Target, a TfoX domain-containing protein from Bacteroidota: MMKMNELPNIGSELAKRLESAGFGTVESLKEAGSRQVFQALNAMDPSVCINTLYALEGAVRNIRWHSLSLEDKRDLNEFFKLVKSSTRVR

Starting binder, a nanobody: QVQLVESGGGLVQAGGSLRLSCAASGSSISNYVVGWYRQAPGKERELVAAILSNGRYTYYADSVKGRFTISRDNAKNTVYLQMNSLKPEDTAVYYCAALRLSETLDYWGQGTQVTVSS

A model of the two together, with the target as the first chain:
Amino acid sequence: MMKMNELPNIGSELAKRLESAGFGTVESLKEAGSRQVFQALNAMDPSVCINTLYALEGAVRNIRWHSLSLEDKRDLNEFFKLVKSSTRVR
Amino acid sequence: QVQLVESGGGLVQAGGSLRLSCAASGSSISNYVVGWYRQAPGKERELVAAILSNGRYTYYADSVKGRFTISRDNAKNTVYLQMNSLKPEDTAVYYCAALRLSETLDYWGQGTQVTVSS
């Protein structure tokens, strides 16, 4: 059984936040995917940044986030913008 | 400039279905990421579903997975939200928004009311 902190990109601080959001196992993180997990983290702490979303996607794929392609990063940035727009005043 | 108009809201009994439309005018939204948001009284607006600009990736909030489907019809310049198995908890004003990374301003519709009675 792989522990959360054995995933790439997931340090002890992010692992604690994931556990608090209900994603305390590697299985739960991978089942939910980076975008669902990021939305949950953002609901708890709106200051989370794009680098956290990259970290989560890399962890789900079992790769370092620097290995994400430009296309993948663009897609994640689009999702990030959607999430941040839900918390902005119109 | 893009103008968005939501339609398709209304009153429906629990278990029923509605299809929301987000019709765009002014410019094509084929290169935009489009999200559906909802806001219930006294609650913060939440992202419910999204379709990314490349058209093949979709996102759904956990509370609606398996019940809602977002789709895009570029020929009609319209994005849809098919809502099945509706629950009273889905009652909210639903908004669509179109955005892309090259722009700082997001485009929002006026909202359409969805009311699900038990």

The site is mostly helical. The target's Phe79 and Leu82 form a hydrophobic patch, bordered by acidic Glu71, Asp75 and Glu78 and by Arg35, Gln36, Lys81 and Ser85. The binder meets it with all three CDR loops and part of its framework. Numbering is sequential along each chain and follows no antibody scheme. All structures and binding effects here are computed predictions, not experimental measurements. Each variant is built on the baseline, the best design so far.

Problem: What does G35E/L101I do in CDR1 and CDR3?

Solution: It ranks worse than the starting design, which remains the baseline. Binder Glu35 gains a hydrogen bond to target Ser85 and a salt bridge to Arg90, but binder Tyr37 loses its hydrogen bond to the target's Leu82 backbone. Ile101 also gives up the leucine's contact with target Arg74. The new polar contacts may not repay these losses.

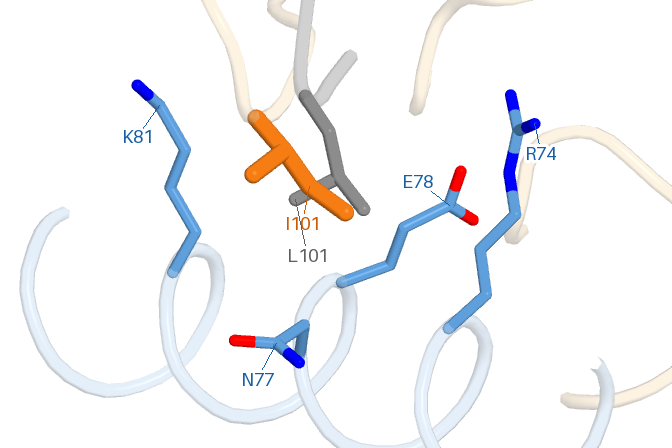
L101I beside target Arg74, Asn77, Glu78 and Lys81, with the old side chain gray, the new one orange and target residues blue. In every panel, a dashed line is a polar contact in that particular model; the text goes by what most predictions agree on, which may be fewer bonds.

Problem: How does A50D/S53T, both in CDR2, compare?

Solution: The pair is computed to be unfavorable. Binder Asp50 puts a charge against hydrophobic target Leu82, probably at a cost in shedding water. Binder Thr53 keeps the serine's hydrogen bonds to target Glu78 but loses the one to Arg74.

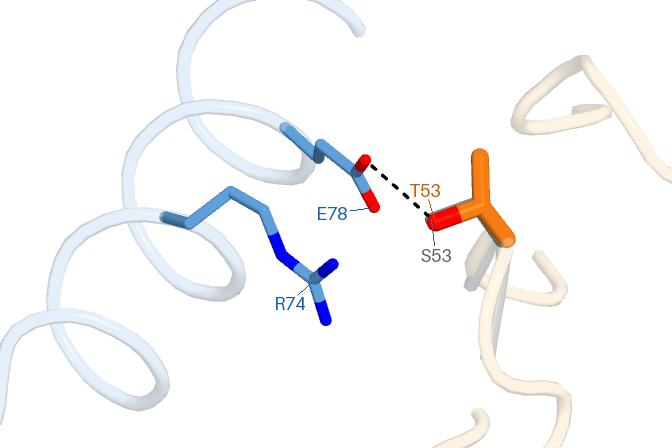
S53T with target Arg74 and Glu78.

Problem: What follows from V33H/S53W, in CDR1 and CDR2?

Solution: This variant is far inferior by the score. In the baseline, binder Val33 rests against target Glu78 and Leu82, while binder Ser53 hydrogen-bonds to target Arg74 and Glu78. Rings may be too large here, but the variant cannot be placed reliably on the target, so its contacts are unknown.

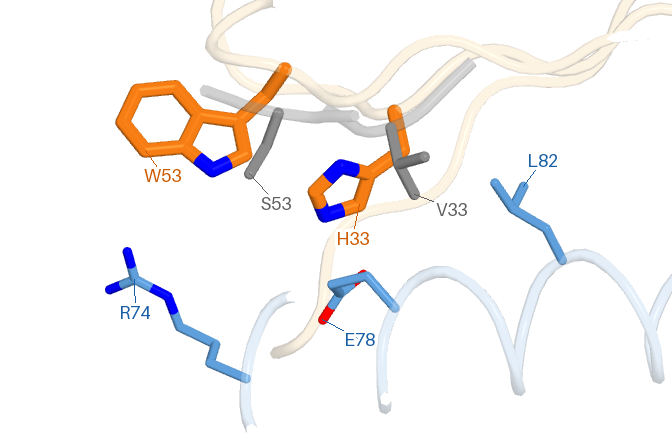
V33H/S53W with target Arg74, Glu78 and Leu82.

Problem: How does Y59G/L101F fare?

Solution: It is predicted to destabilize the complex. Glycine removes the CDR2 ring that lies against target Arg35 and Phe79. In CDR3, Phe101 keeps target Asn77 and reaches Phe80, but leaves Arg74 and Glu78. Either loss of packing could be responsible.

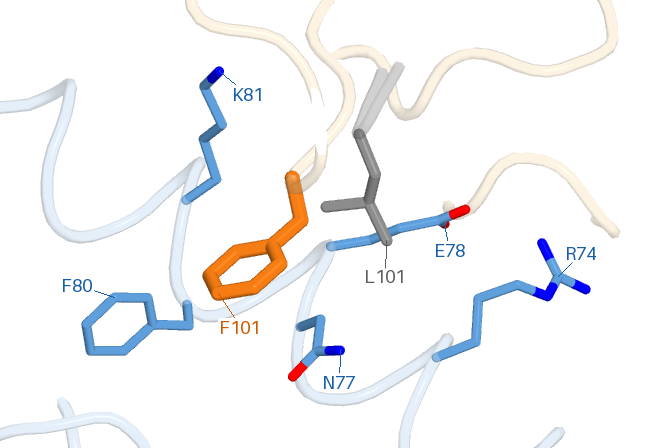
L101F with target Arg74, Asn77, Glu78, Phe80 and Lys81.

Problem: What is the effect of two tyrosines, V34Y/L99Y?

Solution: The variant ranks worse. Binder position 34 only grazes target Leu82 with either side chain. In CDR3, Tyr99 keeps the packing against target Lys81 and Leu82 and adds hydrogen bonds to the target backbone, while binder Tyr59 loses target Arg35. These mixed contacts do not clearly explain the result.

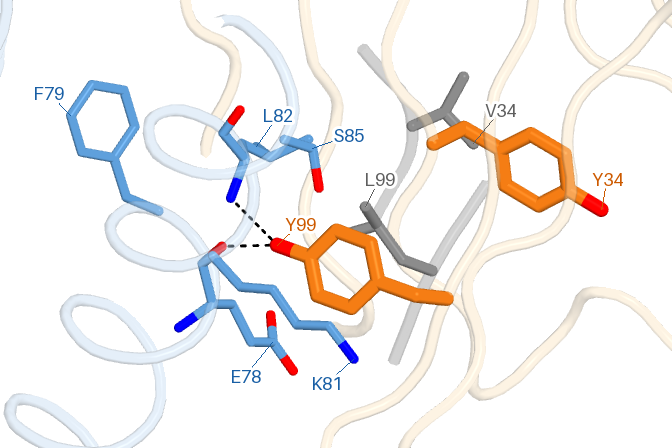
V34Y/L99Y with target Glu78, Phe79, Lys81, Leu82 and Ser85.

Problem: Where does V33P/L99M stand?

Solution: It is about level by the score, and the baseline stays. Binder Pro33 touches target Glu78 and Leu82 as valine does, and binder Met99 adds target Ser85 to the leucine's contacts. Both changes preserve nonpolar packing, which may be why little changes.

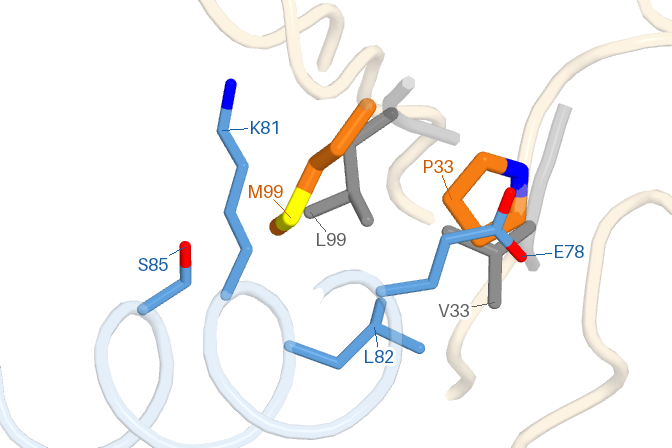
V33P/L99M with target Glu78, Lys81, Leu82 and Ser85.

Problem: What happens with V33A/D106N?

Solution: The pair is computed to be favorable and becomes the baseline. Binder Ala33 keeps target Glu78 but no longer reaches Leu82. In CDR3, neutral Asn106 retains the hydrogen bond to target Ser85 and gives up salt bridges to Lys81 and Arg88. Framework Tyr37 and Leu47 gain packing on target Ser85 and Val83, respectively. Exposed salt bridges often contribute little, and a smaller residue 33 may let the surfaces settle together, though neither change is tested alone.

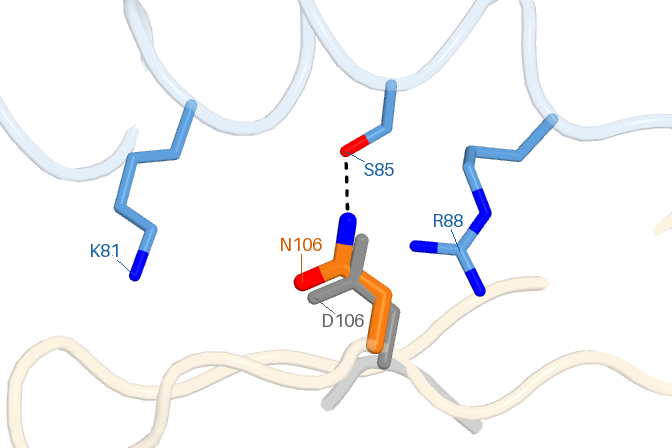
D106N with target Lys81, Ser85 and Arg88.

Problem: How does CDR3 respond to L99V/N106P?

Solution: The variant ranks better, and both changes are carried forward. Binder Val99 covers target Lys81 and Leu82 with a shorter side chain, and binder Pro106 replaces the hydrogen bond to target Ser85 with packing. The backbone of binder Thr104 gains a hydrogen bond to target Lys81. Valine and proline both restrict backbone motion, so they may hold the loop in a suitable shape.

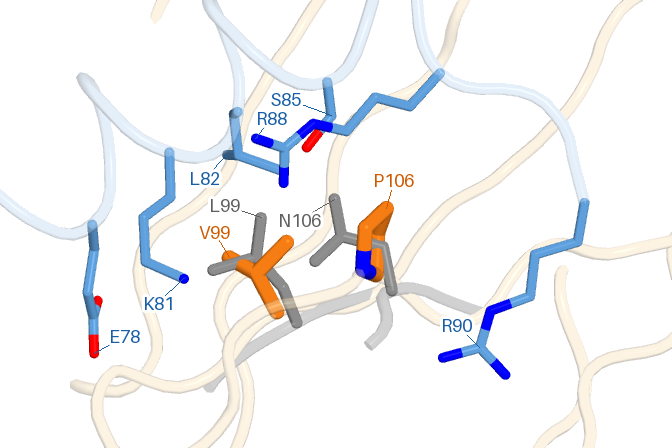
L99V/N106P with target residues including Lys81, Leu82 and Ser85.

Problem: What does L52S/Y57K do in CDR2?

Solution: It is predicted to stabilize the complex and becomes the baseline. Binder Ser52 gives up most of the leucine's packing on target Asp75, Glu78 and Phe79. Binder Lys57 keeps the tyrosine's contact with target Arg35 and adds Asp75, although it lies near the target's positive Arg61. Binder Asn54 gains a hydrogen bond to target Glu71. A small polar residue and a positive one plausibly suit this acidic surface.

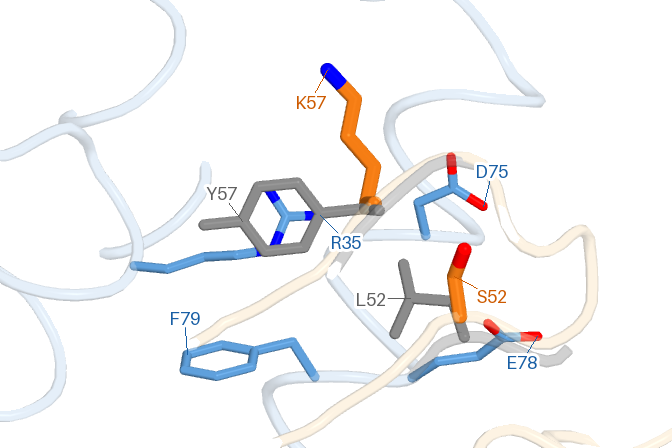
L52S/Y57K with target Arg35, Asp75, Glu78 and Phe79.

Problem: How does K57F/P106D compare?

Solution: It is inferior by the score. Binder Phe57 still touches target Arg35 but loses Asp75. Binder Asp106 hydrogen-bonds to target Ser85, while the backbone bond from binder Thr104 to target Lys81 disappears. Losing the lysine's charge, the proline's stiffness or both may account for the drop.

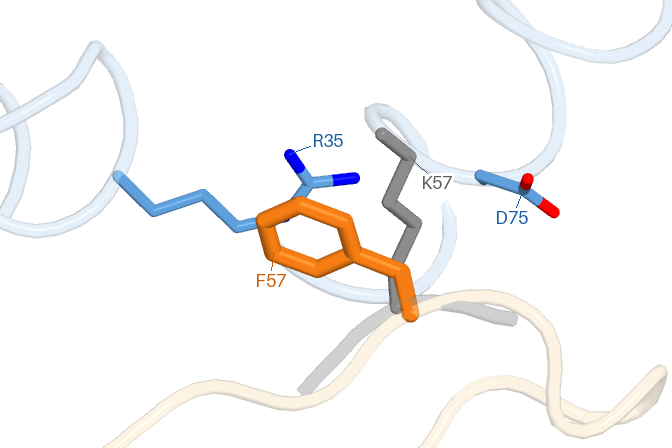
K57F with target Arg35 and Asp75.

Problem: What comes of A50L/S52R?

Solution: It ranks far worse. In the baseline, binder Ala50 only brushes target Phe79 and Leu82, as binder Ser52 does target Asp75 and Glu78. No dependable bound arrangement emerges for the variant, so crowding by the larger side chains is only a guess.

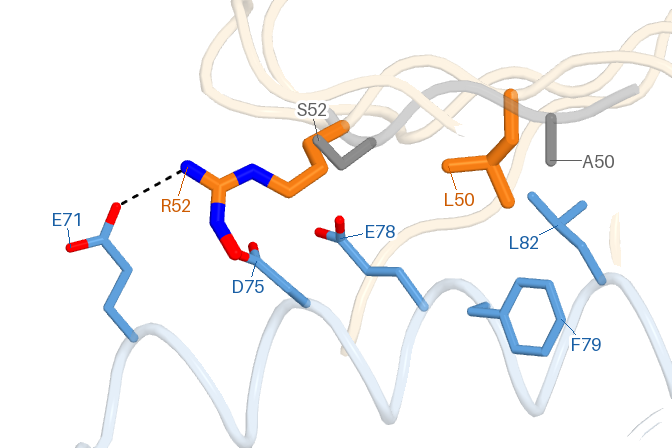
A50L/S52R with target Glu71, Asp75, Glu78, Phe79 and Leu82.

Problem: And how does S52R/P106T fare?

Solution: This pair is computed to be strongly unfavorable. Binder Arg52 forms salt bridges with target Glu71 and Asp75, and binder Thr106 adds a hydrogen bond to target Ser85. However, binder Asn54 and Lys57 both lose target Asp75, and Lys57 also leaves target Arg35. The arginine appears to displace its neighbors.

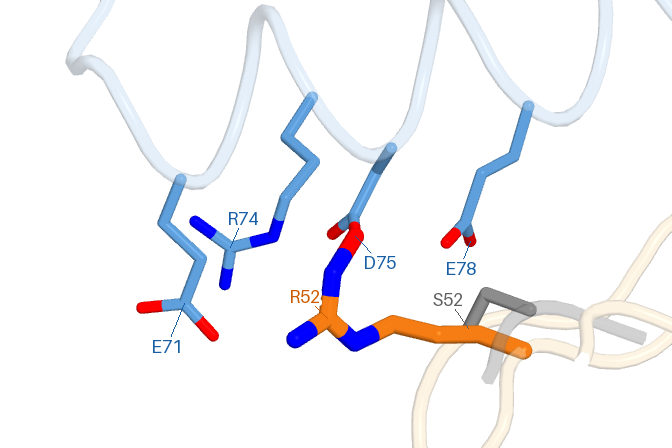
S52R with target Glu71, Arg74, Asp75 and Glu78.

Problem: What is the effect of A33L/L105E?

Solution: The changes are predicted to destabilize the complex greatly. Binder Leu33 reaches beyond target Glu78 to Phe79 and Leu82, but binder Ser53 loses its hydrogen bonds to that glutamate. Binder position 105 has no lasting target contact before or after. Bulk at 33 may disturb CDR2, though an effect of Glu105 on its own loop cannot be excluded.

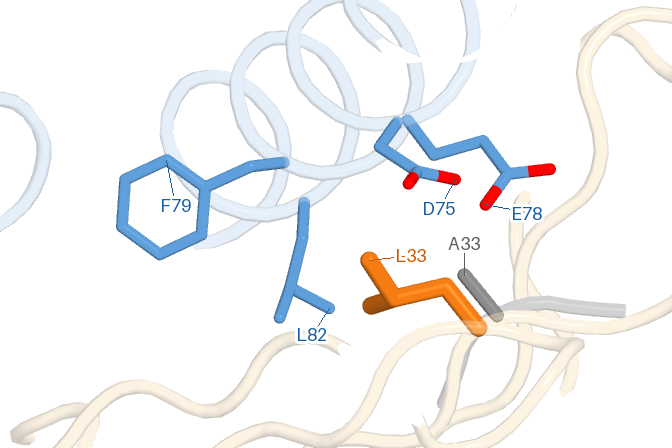
A33L with target Asp75, Glu78, Phe79 and Leu82.

Problem: Where does S52R/K57Y stand?

Solution: By the score it is far inferior. Binder Arg52 again pairs with target Glu71 and Asp75, while binder Asn54 loses its hydrogen bonds to both. Binder Tyr57 keeps only target Arg35. Arg52 has now accompanied a large drop with three different partners, which suggests that it fits poorly despite its complementary charge.

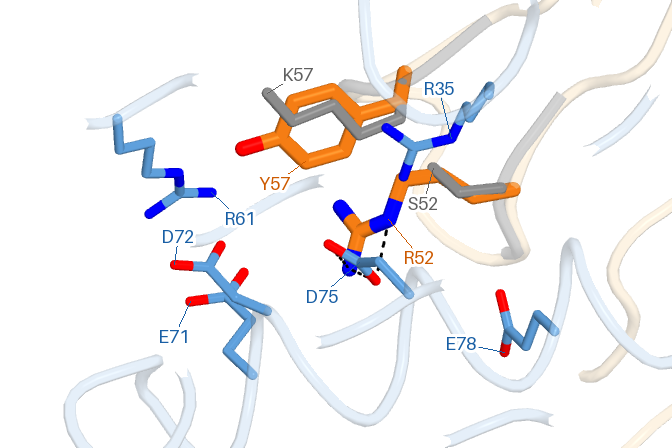
S52R/K57Y with target residues including Arg35, Glu71 and Asp75.

Problem: What does L101R/P106F do in CDR3?

Solution: The variant ranks far worse. Binder Arg101 makes salt bridges to target Glu71, Asp75 and Glu78 but sits close to the target's like-charged Arg74, and binder Arg56 loses its own bridge to target Glu71. Binder Phe106 spreads from target Ser85 onto Lys81 and Leu82. Repulsion, competition for the acids and loss of the proline could each outweigh the added contacts.

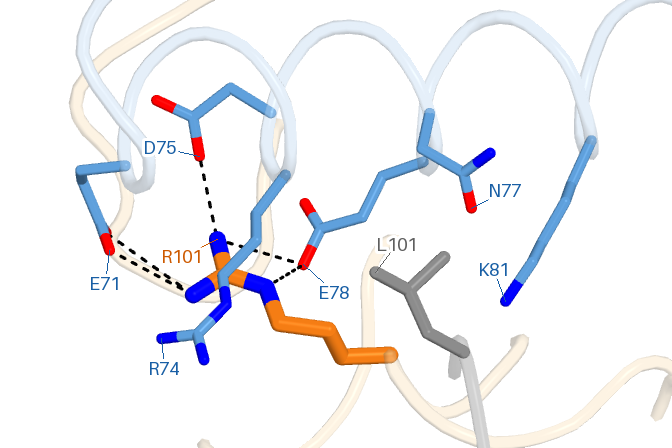
L101R with target residues including Glu71, Arg74, Asp75 and Glu78.

Problem: How does CDR1 respond to V34L/G35S?

Solution: The pair is computed to be strongly unfavorable. Binder position 34 remains at the fringe of target Leu82. Binder Ser35 now presses on that leucine, while framework Leu47 shifts from target Leu82 and Val83 to Phe79. Even a small side chain at 35 may take up space that the target helix needs.

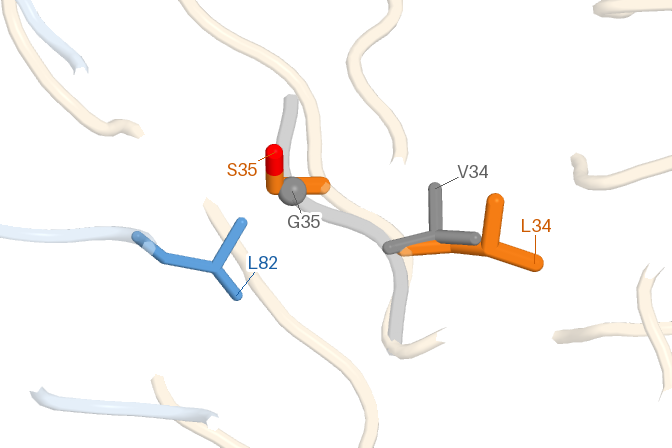
V34L/G35S with target Leu82.

Problem: What happens with T58E/E103D?

Solution: It ranks about the same and is not carried forward. Binder position 58 scarcely meets target Arg35 as either residue. Binder position 103 bonds to target Lys81 through its backbone, which probably explains why a shorter side chain is tolerated.

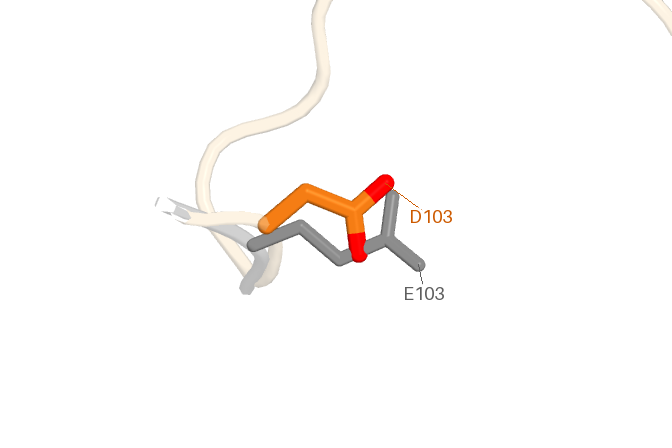
E103D, with no target residue near enough to be drawn.

Problem: How does N54S/R100T compare?

Solution: The pair is computed to be roughly neutral, and the baseline stays. Binder Ser54 loses the asparagine's hydrogen bonds to target Glu71 and Asp75. Binder Thr100 gains a backbone bond to target Lys81, which the arginine hardly contacts, as binder Thr104 loses one. The Asn54 bonds may therefore be dispensable, and their loss alone is unlikely to explain the Arg52 results.

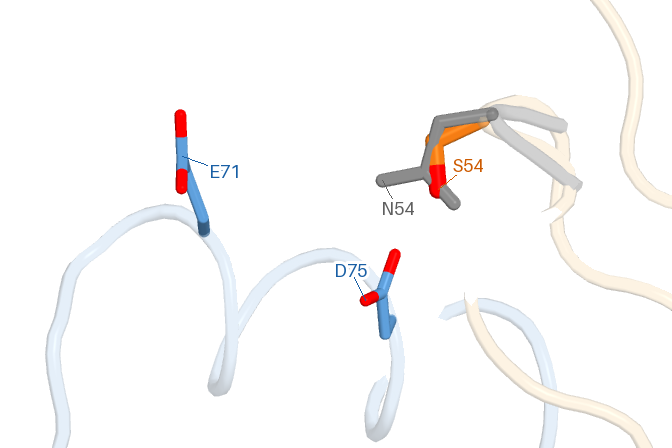
N54S with target Glu71 and Asp75.

The best design overall carries V33A/L52S/Y57K/L99V/D106P. It ranks far better than the start, and its interface is predicted with confidence.

Final sequence: QVQLVESGGGLVQAGGSLRLSCAASGSSISNYAVGWYRQAPGKERELVAAISSNGRKTYYADSVKGRFTISRDNAKNTVYLQMNSLKPEDTAVYYCAAVRLSETLPYWGQGTQVTVSS

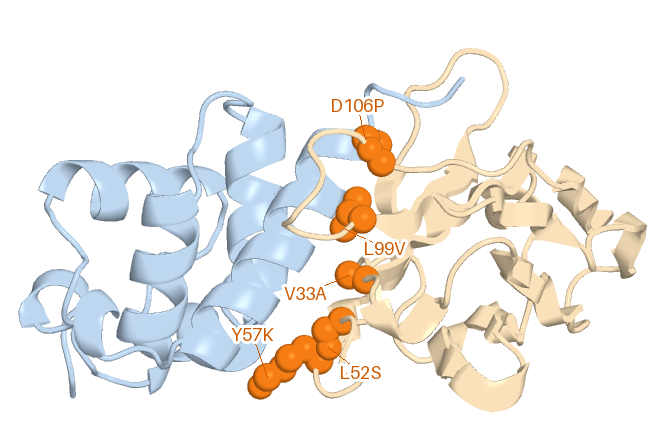
The whole final complex, with the target pale blue, the binder pale orange and side chains that differ from the start as orange spheres.

The predictions favor a binder that fits closely around the target's Phe79 and Leu82. Binder Tyr37, Leu47 and Val99 cover target Leu82, binder Tyr59 lies across target Arg35, Gln36, Gln39 and Phe79, and binder Pro106 and Trp108 rest on target Ser85. Aromatic or nonpolar side chains suit these positions, with compact ones favored at 99 and 106. Binder Leu101 spans target Arg74, Asn77 and Glu78, and every variant replacing it ranks worse. Target Lys81 takes hydrogen bonds from the CDR3 backbone, leaving some freedom in the side chains at binder positions 100 and 103.

Along the target's acidic Glu71, Asp75 and Glu78, the predictions favor small polar residues at binder positions 52 to 54, with positive charge supplied by binder Arg56 and Lys57. They also favor keeping binder Ala33, Gly35 and Ala50 small.

Because the changes come in pairs, these preferences remain inferences. With that limit, the predictions argue against bulk at binder positions 33 to 35, 50 and 53, arginine at 52 or 101, and removal of the ring at 59. On this target they give little reward for extra salt bridges or packing that displace contacts already in place.